Reshaping a minibinder against galactoside acetyltransferase

The target is galactoside acetyltransferase from Bacillota, or possibly one domain of it: MINKLLNFIRIKFYLRPKTKYGNGLRILGKVDIRIDDLTLGENVTIHSGVILWGKGKIVIGDNTAIGNNTIIFSNESIIIGNNGLIAANNYIIDSDHGIRKSKLINEQNLISKPIFIGDDVWIGNGCTVLKGSKIKSGAVVGAMSLVNSEVEEYSVNVGVPTKKIKQRY

The starting design is an 87-residue minibinder: SPEFENYEDLLDFLENGGQDPELIEEIIDFLYELAAEDEESEEGKEIRAGLLELRRQRKGGNNPPLSPEVREAMREFLRRKFPEFQQ

Predicted complex (target, then binder):
Amino acid sequence: MINKLLNFIRIKFYLRPKTKYGNGLRILGKVDIRIDDLTLGENVTIHSGVILWGKGKIVIGDNTAIGNNTIIFSNESIIIGNNGLIAANNYIIDSDHGIRKSKLINEQNLISKPIFIGDDVWIGNGCTVLKGSKIKSGAVVGAMSLVNSEVEEYSVNVGVPTKKIKQRY
Amino acid sequence: SPEFENYEDLLDFLENGGQDPELIEEIIDFLYELAAEDEESEEGKEIRAGLLELRRQRKGGNNPPLSPEVREAMREFLRRKFPEFQQ
Repeated sequence: MINKLLNFIRIKFYLRPKTKYGNGLRILGKVDIRIDDLTLGENVTIHSGVILWGKGKIVIGDNTAIGNNTIIFSNESIIIGNNGLIAANNYIIDSDHGIRKSKLINEQNLISKPIFIGDDVWIGNGCTVLKGSKIKSGAVVGAMSLVNSEVEEYSVNVGVPTKKIKQRY
Repeated sequence: SPEFENYEDLLDFLENGGQDPELIEEIIDFLYELAAEDEESEEGKEIRAGLLELRRQRKGGNNPPLSPEVREAMREFLRRKFPEFQQ
């Protein structure tokens, strides 16, 4: 309640006019939001240093927290479900450049493939989530991991690229 | 973080310097950008000038109060821009 005005100011200053957001949104410091198609659910928390960019869509579900300095760059679609814990310093990007040898890489268009992160997902500090990744509900991704494929429900995964090391019970 | 219940708390924080200079700069940037949206009004011009002077004085190690005119202009401006947040 006491920090209500500061949070109100941050919401008005940092969010673009087209942004849809639910009650209880908290912005806990300076952020950089340069995306029009942004939907934030109820009770979302965005920590200081978070970057939300791109010309695609970003959806963050209810009760999900985005940790400090995490970057989400959407060229097409990045959807994060409810009750998620996205820790600090993550890089989530749904595109990369074409790499055909007939052209310079910087002359090749971006190739996009949607990212889906389900409900009750915990992504540890310093992870990278690449285009086309699907992290199913209940999954855990250990710190400093790279996800470039499908991650099973309720699995615990680590490594570059991730592999399952156990299942939640 | 400083606790702000209303616009007077925010304005008091700007005048008193606070213990969080990064937050003060964030708030000055916010108010300056808001005032720039209405750049042709005398209210907007007065607010921007007051904020620039506040920033200058703080760089010199000073902690000046806002002039009553600038403070009133900022108060009325915030009330007009954000009527949904009263108090």

The site centers on a helix near the target's N-terminus, where Leu5, Leu6, Phe8, Ile9, Phe13 and Tyr14 offer a largely hydrophobic surface. The target's Lys4, Arg10 and Lys12 add positive charge, as does Lys30 in a nearby loop. The binder meets this site mainly with its second helix and the loops at its two ends.

Every structure and binding effect here is computed, not measured. Each design is made from, and compared with, the best so far, called the working design. Substitutions are always in the binder.

Problem: Does Phe30Ile do anything to predicted binding?

Solution: Yes, it strengthens it. In the binder's second helix, Phe30 rests against the target's Ile9 and Phe13, and isoleucine keeps both while adding Tyr14. The binder's Ile27, Leu34 and Lys81 also gain contacts, though its Leu10 loses one. The smaller side chain may let the helices settle together. This becomes the working design.

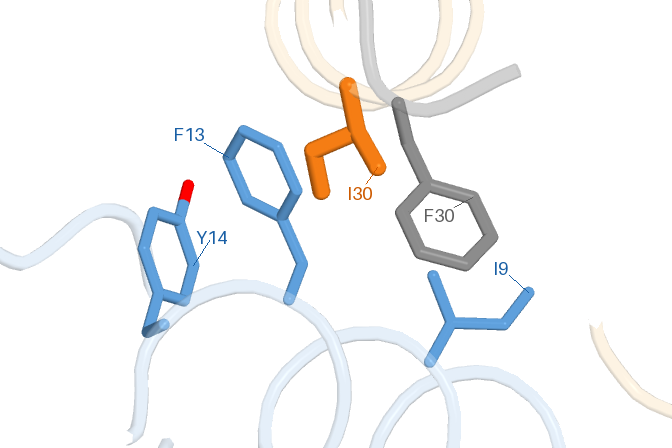
Phe30Ile beside the target's Ile9, Phe13 and Tyr14, with the old side chain gray, the new one orange and target residues blue. These views use one predicted model apiece and draw its polar contacts as dashes; the text follows the consensus of the predictions, so the two can differ.

Problem: What is the verdict on Glu3Gly: tighter, looser or the same binding?

Solution: About the same, by prediction. Glu3, in the binder's opening loop, only grazes the target's Met1 and Asn3, and glycine makes no lasting contact. The glutamate seems to contribute little, and the substitution is not kept.

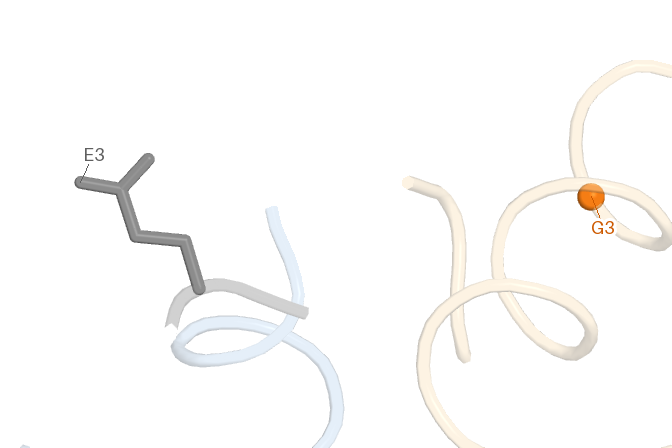
Glu3Gly, with the old binder laid onto the new pose and no target residue near enough to draw.

Problem: Suppose Glu26Ser is introduced. What happens to binding?

Solution: It is predicted to weaken. Glu26, in the binder's second helix, forms a salt bridge with the target's Arg10, hydrogen bonds to Tyr14 and leans on Lys30. With serine, the binder cannot be placed reliably. A short, neutral side chain presumably cannot serve this positive patch, so Glu26 stays.

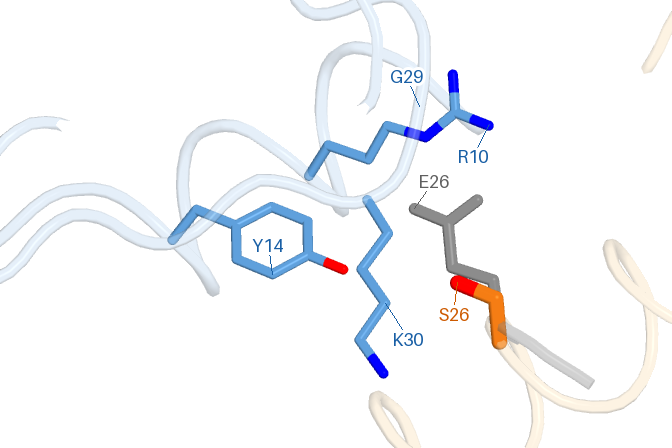
Glu26Ser with the target's Arg10, Tyr14, Gly29 and Lys30.

Problem: Which bin does Tyr7His belong in: stronger binder, weaker binder or no change?

Solution: No real change is predicted. Tyr7, in the binder's first helix, touches the target's Leu5, while histidine holds no steady contact. That touch appears dispensable, but the working design stays as it is.

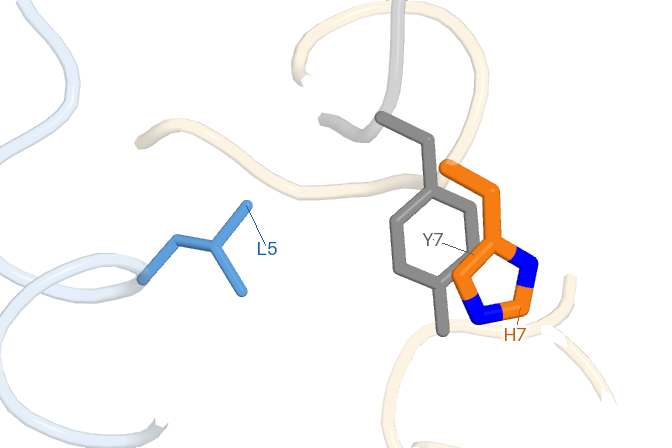
Tyr7His with the target's Leu5.

Problem: Does the binder bind better or worse after Ile30Tyr?

Solution: Far worse, the prediction says. Ile30 nestles among the target's Ile9, Phe13 and Tyr14, whereas the tyrosine design has no trustworthy pose. A large ring with a polar tip probably fits poorly in this hydrophobic spot. Ile30 remains.

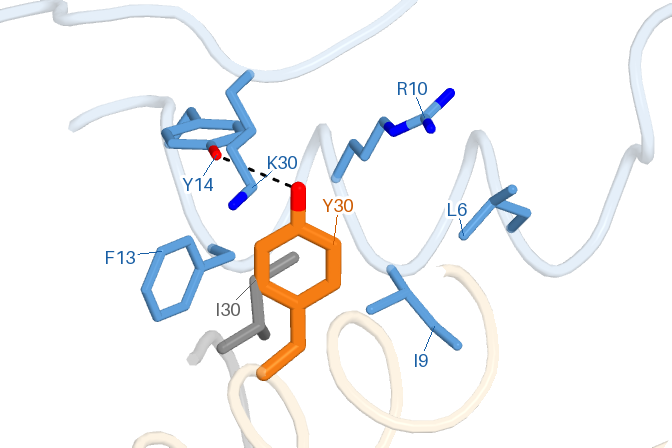
Ile30Tyr with the target's Leu6, Ile9, Arg10, Phe13, Tyr14 and Lys30.

Problem: Does Glu33Phe affect binding at all?

Solution: Not really, it is modelled as neutral. Both side chains lie against the target's Phe13 from the binder's second helix. Two aromatic rings can pack well, but the binder's Leu34 loses its own contact with Phe13, which may cancel any gain. The substitution is dropped.

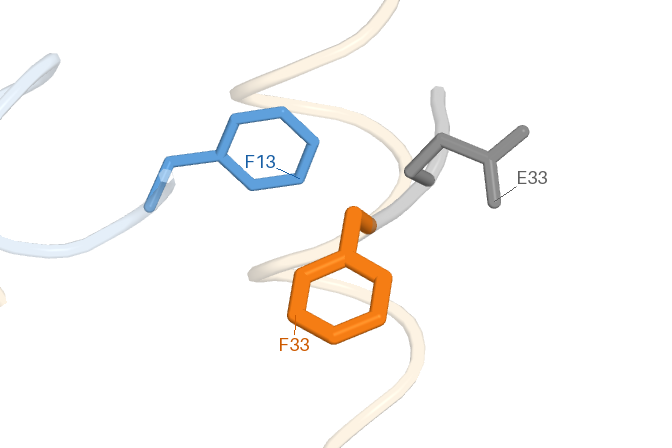
Glu33Phe with the target's Phe13.

Problem: Is binding tighter, looser or the same with Phe85Tyr?

Solution: Tighter, as computed. In the binder's tail, Phe85 touches the target's Lys4 and Leu5, and tyrosine touches Leu5 and Phe8 instead. The binder's Lys81 loses a backbone hydrogen bond to the target's Lys12. The ring may sit better against this more hydrophobic pair, though the contacts do not settle it. Tyr85 joins the working design.

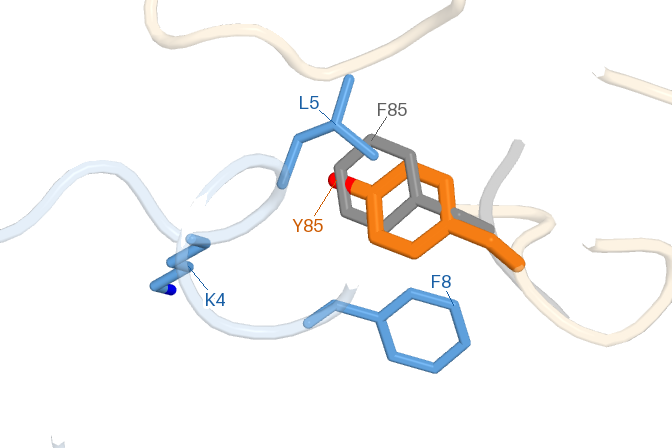
Phe85Tyr with the target's Lys4, Leu5 and Phe8.

Problem: Suppose the binder takes Leu23Tyr. How does binding respond?

Solution: It is expected to weaken. From the binder's second helix, leucine and tyrosine both meet the target's Leu6, so the contacts leave the loss unexplained. A compact aliphatic side chain may simply fit better, and Leu23 is retained.

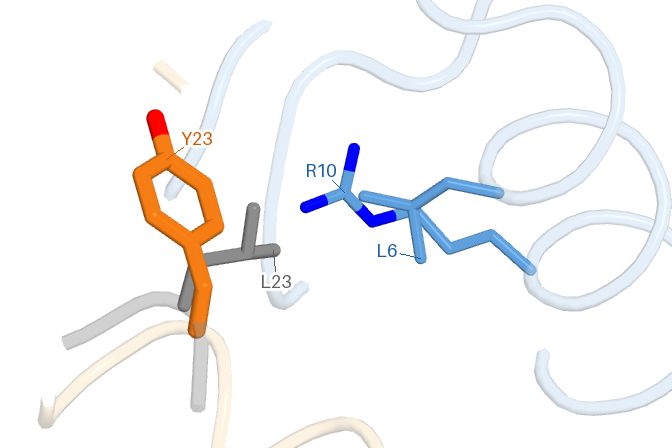
Leu23Tyr with the target's Leu6 and Arg10.

Problem: Taken together, do Leu23Asp, Ile30Tyr and Tyr85Phe give a stronger binder, a weaker one or no change?

Solution: A much weaker binder is predicted. The original residues cover the target's Leu6, Ile9, Phe13, Tyr14, Leu5 and Phe8, and the new design finds no dependable placement. Ile30Tyr is very damaging alone and could be enough to explain this. A charged aspartate beside the target's Leu6 and the return to Phe85 may add to it, but their shares cannot be separated. None is kept.

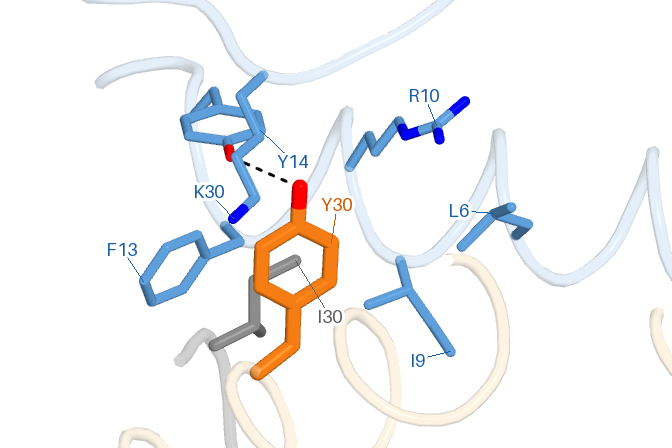
Ile30Tyr, one of this design's substitutions, with the target's Leu6, Ile9, Arg10, Phe13, Tyr14 and Lys30.

Problem: Is binding better or worse after Glu26Met?

Solution: Much worse, going by the prediction, and the pose becomes uncertain. Methionine has the length of glutamate but no carboxylate for the target's Arg10 and Tyr14. Reach alone is apparently not enough, and Glu26 stays.

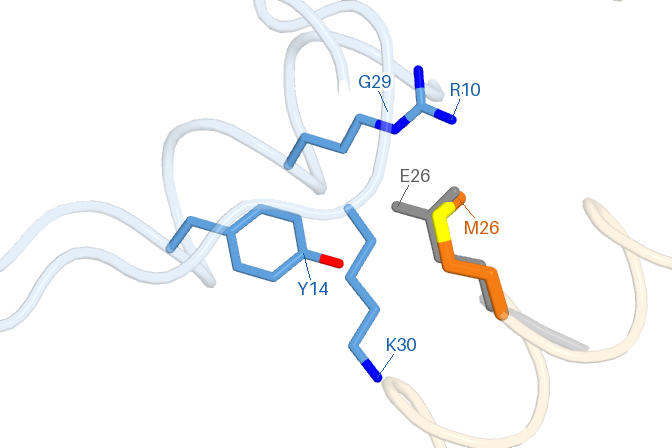
Glu26Met, laid onto the earlier design's pose, with the target's Arg10, Tyr14, Gly29 and Lys30.

Problem: Does Glu26Asp make any difference to binding?

Solution: Yes, it weakens predicted binding. Aspartate keeps the salt bridge to the target's Arg10 and the contact with Lys30, but loses the hydrogen bond to Tyr14. The binder's Ile30 also slips off the target's Ile9 and Tyr14. Being one carbon shorter probably costs it that fit, so the position seems to need both charge and reach. The glutamate is retained.

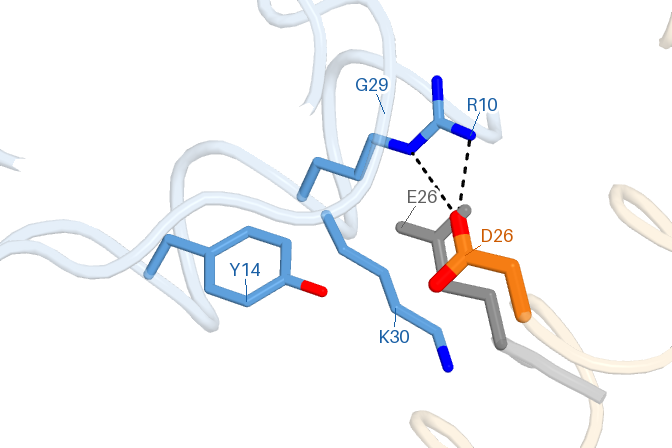
Glu26Asp with the target's Arg10, Tyr14, Gly29 and Lys30.

Problem: What is the verdict on Phe4Ile: tighter, looser or the same?

Solution: Tighter, in the model. Phe4, in the binder's opening loop, lies against the target's Asn3 and Leu5. Isoleucine keeps both contacts and adds hydrogen bonds involving the backbone with each, while the binder's Leu10 now reaches the target's Leu5. Removing the ring plausibly lets the chains draw closer. Ile4 is carried forward.

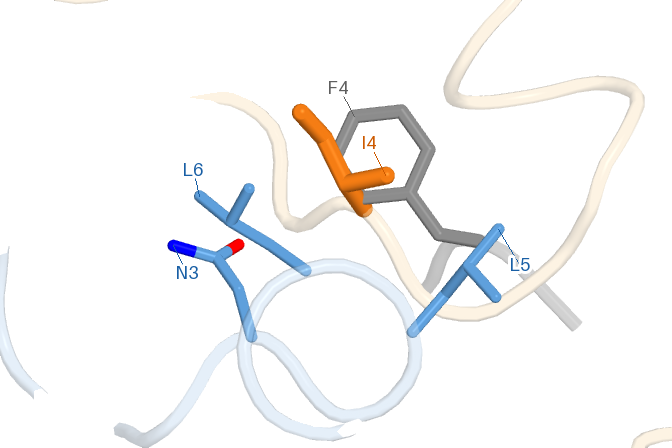
Phe4Ile with the target's Asn3, Leu5 and Leu6.

Problem: Suppose Glu33Ser, Gly50Ala and Arg79Glu go in together. What happens to binding?

Solution: It is predicted to improve. Serine touches the target's Phe13 just as glutamate does, and binder positions 50 and 79 make no steady target contact before or after, so the contacts offer no explanation. Alanine might steady the third helix, and glutamate in the fourth might suit a positively charged site, but no single substitution can be credited. All three enter the working design.

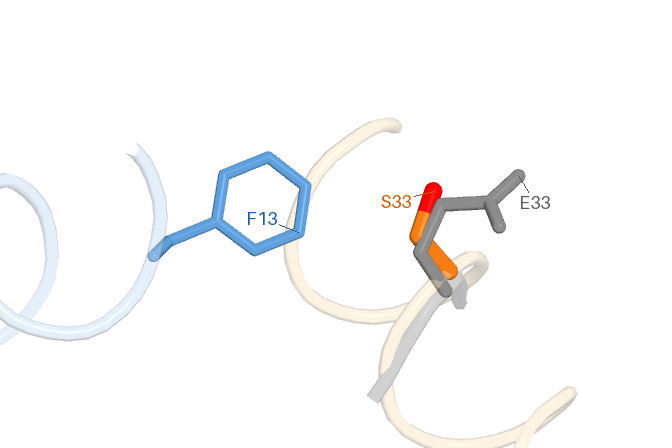
Glu33Ser, one of this design's substitutions, with the target's Phe13.

Problem: Where does Glu84Met sort: stronger binder, weaker binder or no change?

Solution: A far weaker binder, by prediction. Glu84, in the binder's tail, rests on the target's Phe8 and forms a salt bridge with Lys12. Methionine holds neither, despite being hydrophobic. The charge pair likely pins this side chain in place, and Glu84 stays.

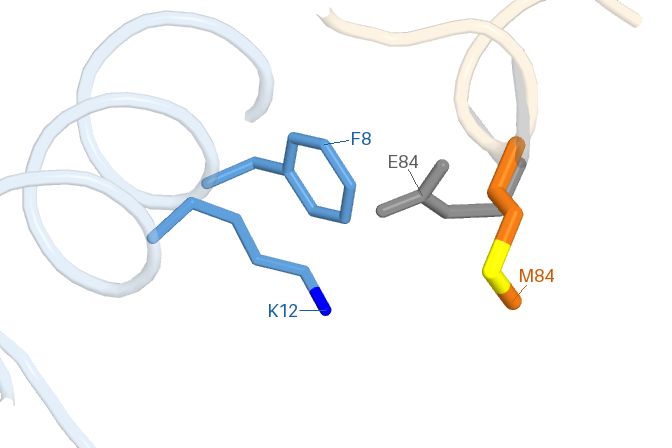
Glu84Met with the target's Phe8 and Lys12.

Problem: Does the binder do better or worse after Ile30Phe?

Solution: Its predicted binding is far worse. Phenylalanine still touches the target's Ile9 and Phe13 but gives up Tyr14. The binder's Ile27, Leu34 and Phe82 also lose the target's Leu6, Phe13 and Ile9, respectively. The ring seems to prop the surfaces apart, consistent with every aromatic design at this position. Ile30 is kept.

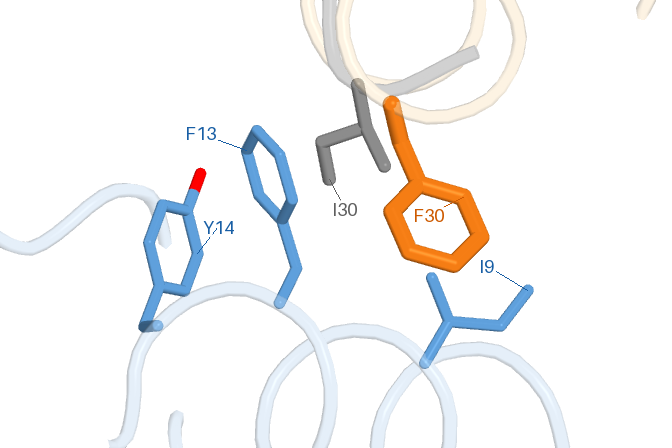
Ile30Phe with the target's Ile9, Phe13 and Tyr14.

The best design overall carries Phe4Ile, Phe30Ile, Glu33Ser, Gly50Ala, Arg79Glu and Phe85Tyr. It is predicted to bind far better than the start, with a confidently modelled interface: SPEIENYEDLLDFLENGGQDPELIEEIIDILYSLAAEDEESEEGKEIRAALLELRRQRKGGNNPPLSPEVREAMREFLERKFPEYQQ

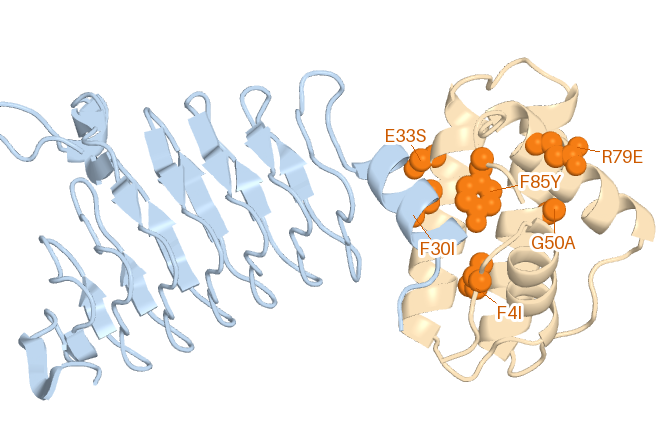
The final complex, with the target pale blue, the binder pale orange and side chains that differ from the start as orange spheres.

For this target, the predictions favor compact hydrophobic side chains along its helix. In the binder, that means isoleucine at 30 against the target's Ile9, Phe13 and Tyr14, leucine at 23 against Leu6, and isoleucine at 4 beside Asn3 and Leu5. The binder's Ile27, Leu34 and Phe82 fill out this surface. At 85 they favor tyrosine, which in the final model also hydrogen bonds to the backbone of the target's Leu5.

They also favor two binder glutamates, Glu26 for the target's Arg10 and Tyr14, and Glu84 for its Lys12. Binder positions 3, 7 and 33 look more forgiving. The things to avoid are aromatic rings at 30, the larger rings tried at 4 and 23, a shorter acid at 26, and loss of the negative charge at 26 or 84.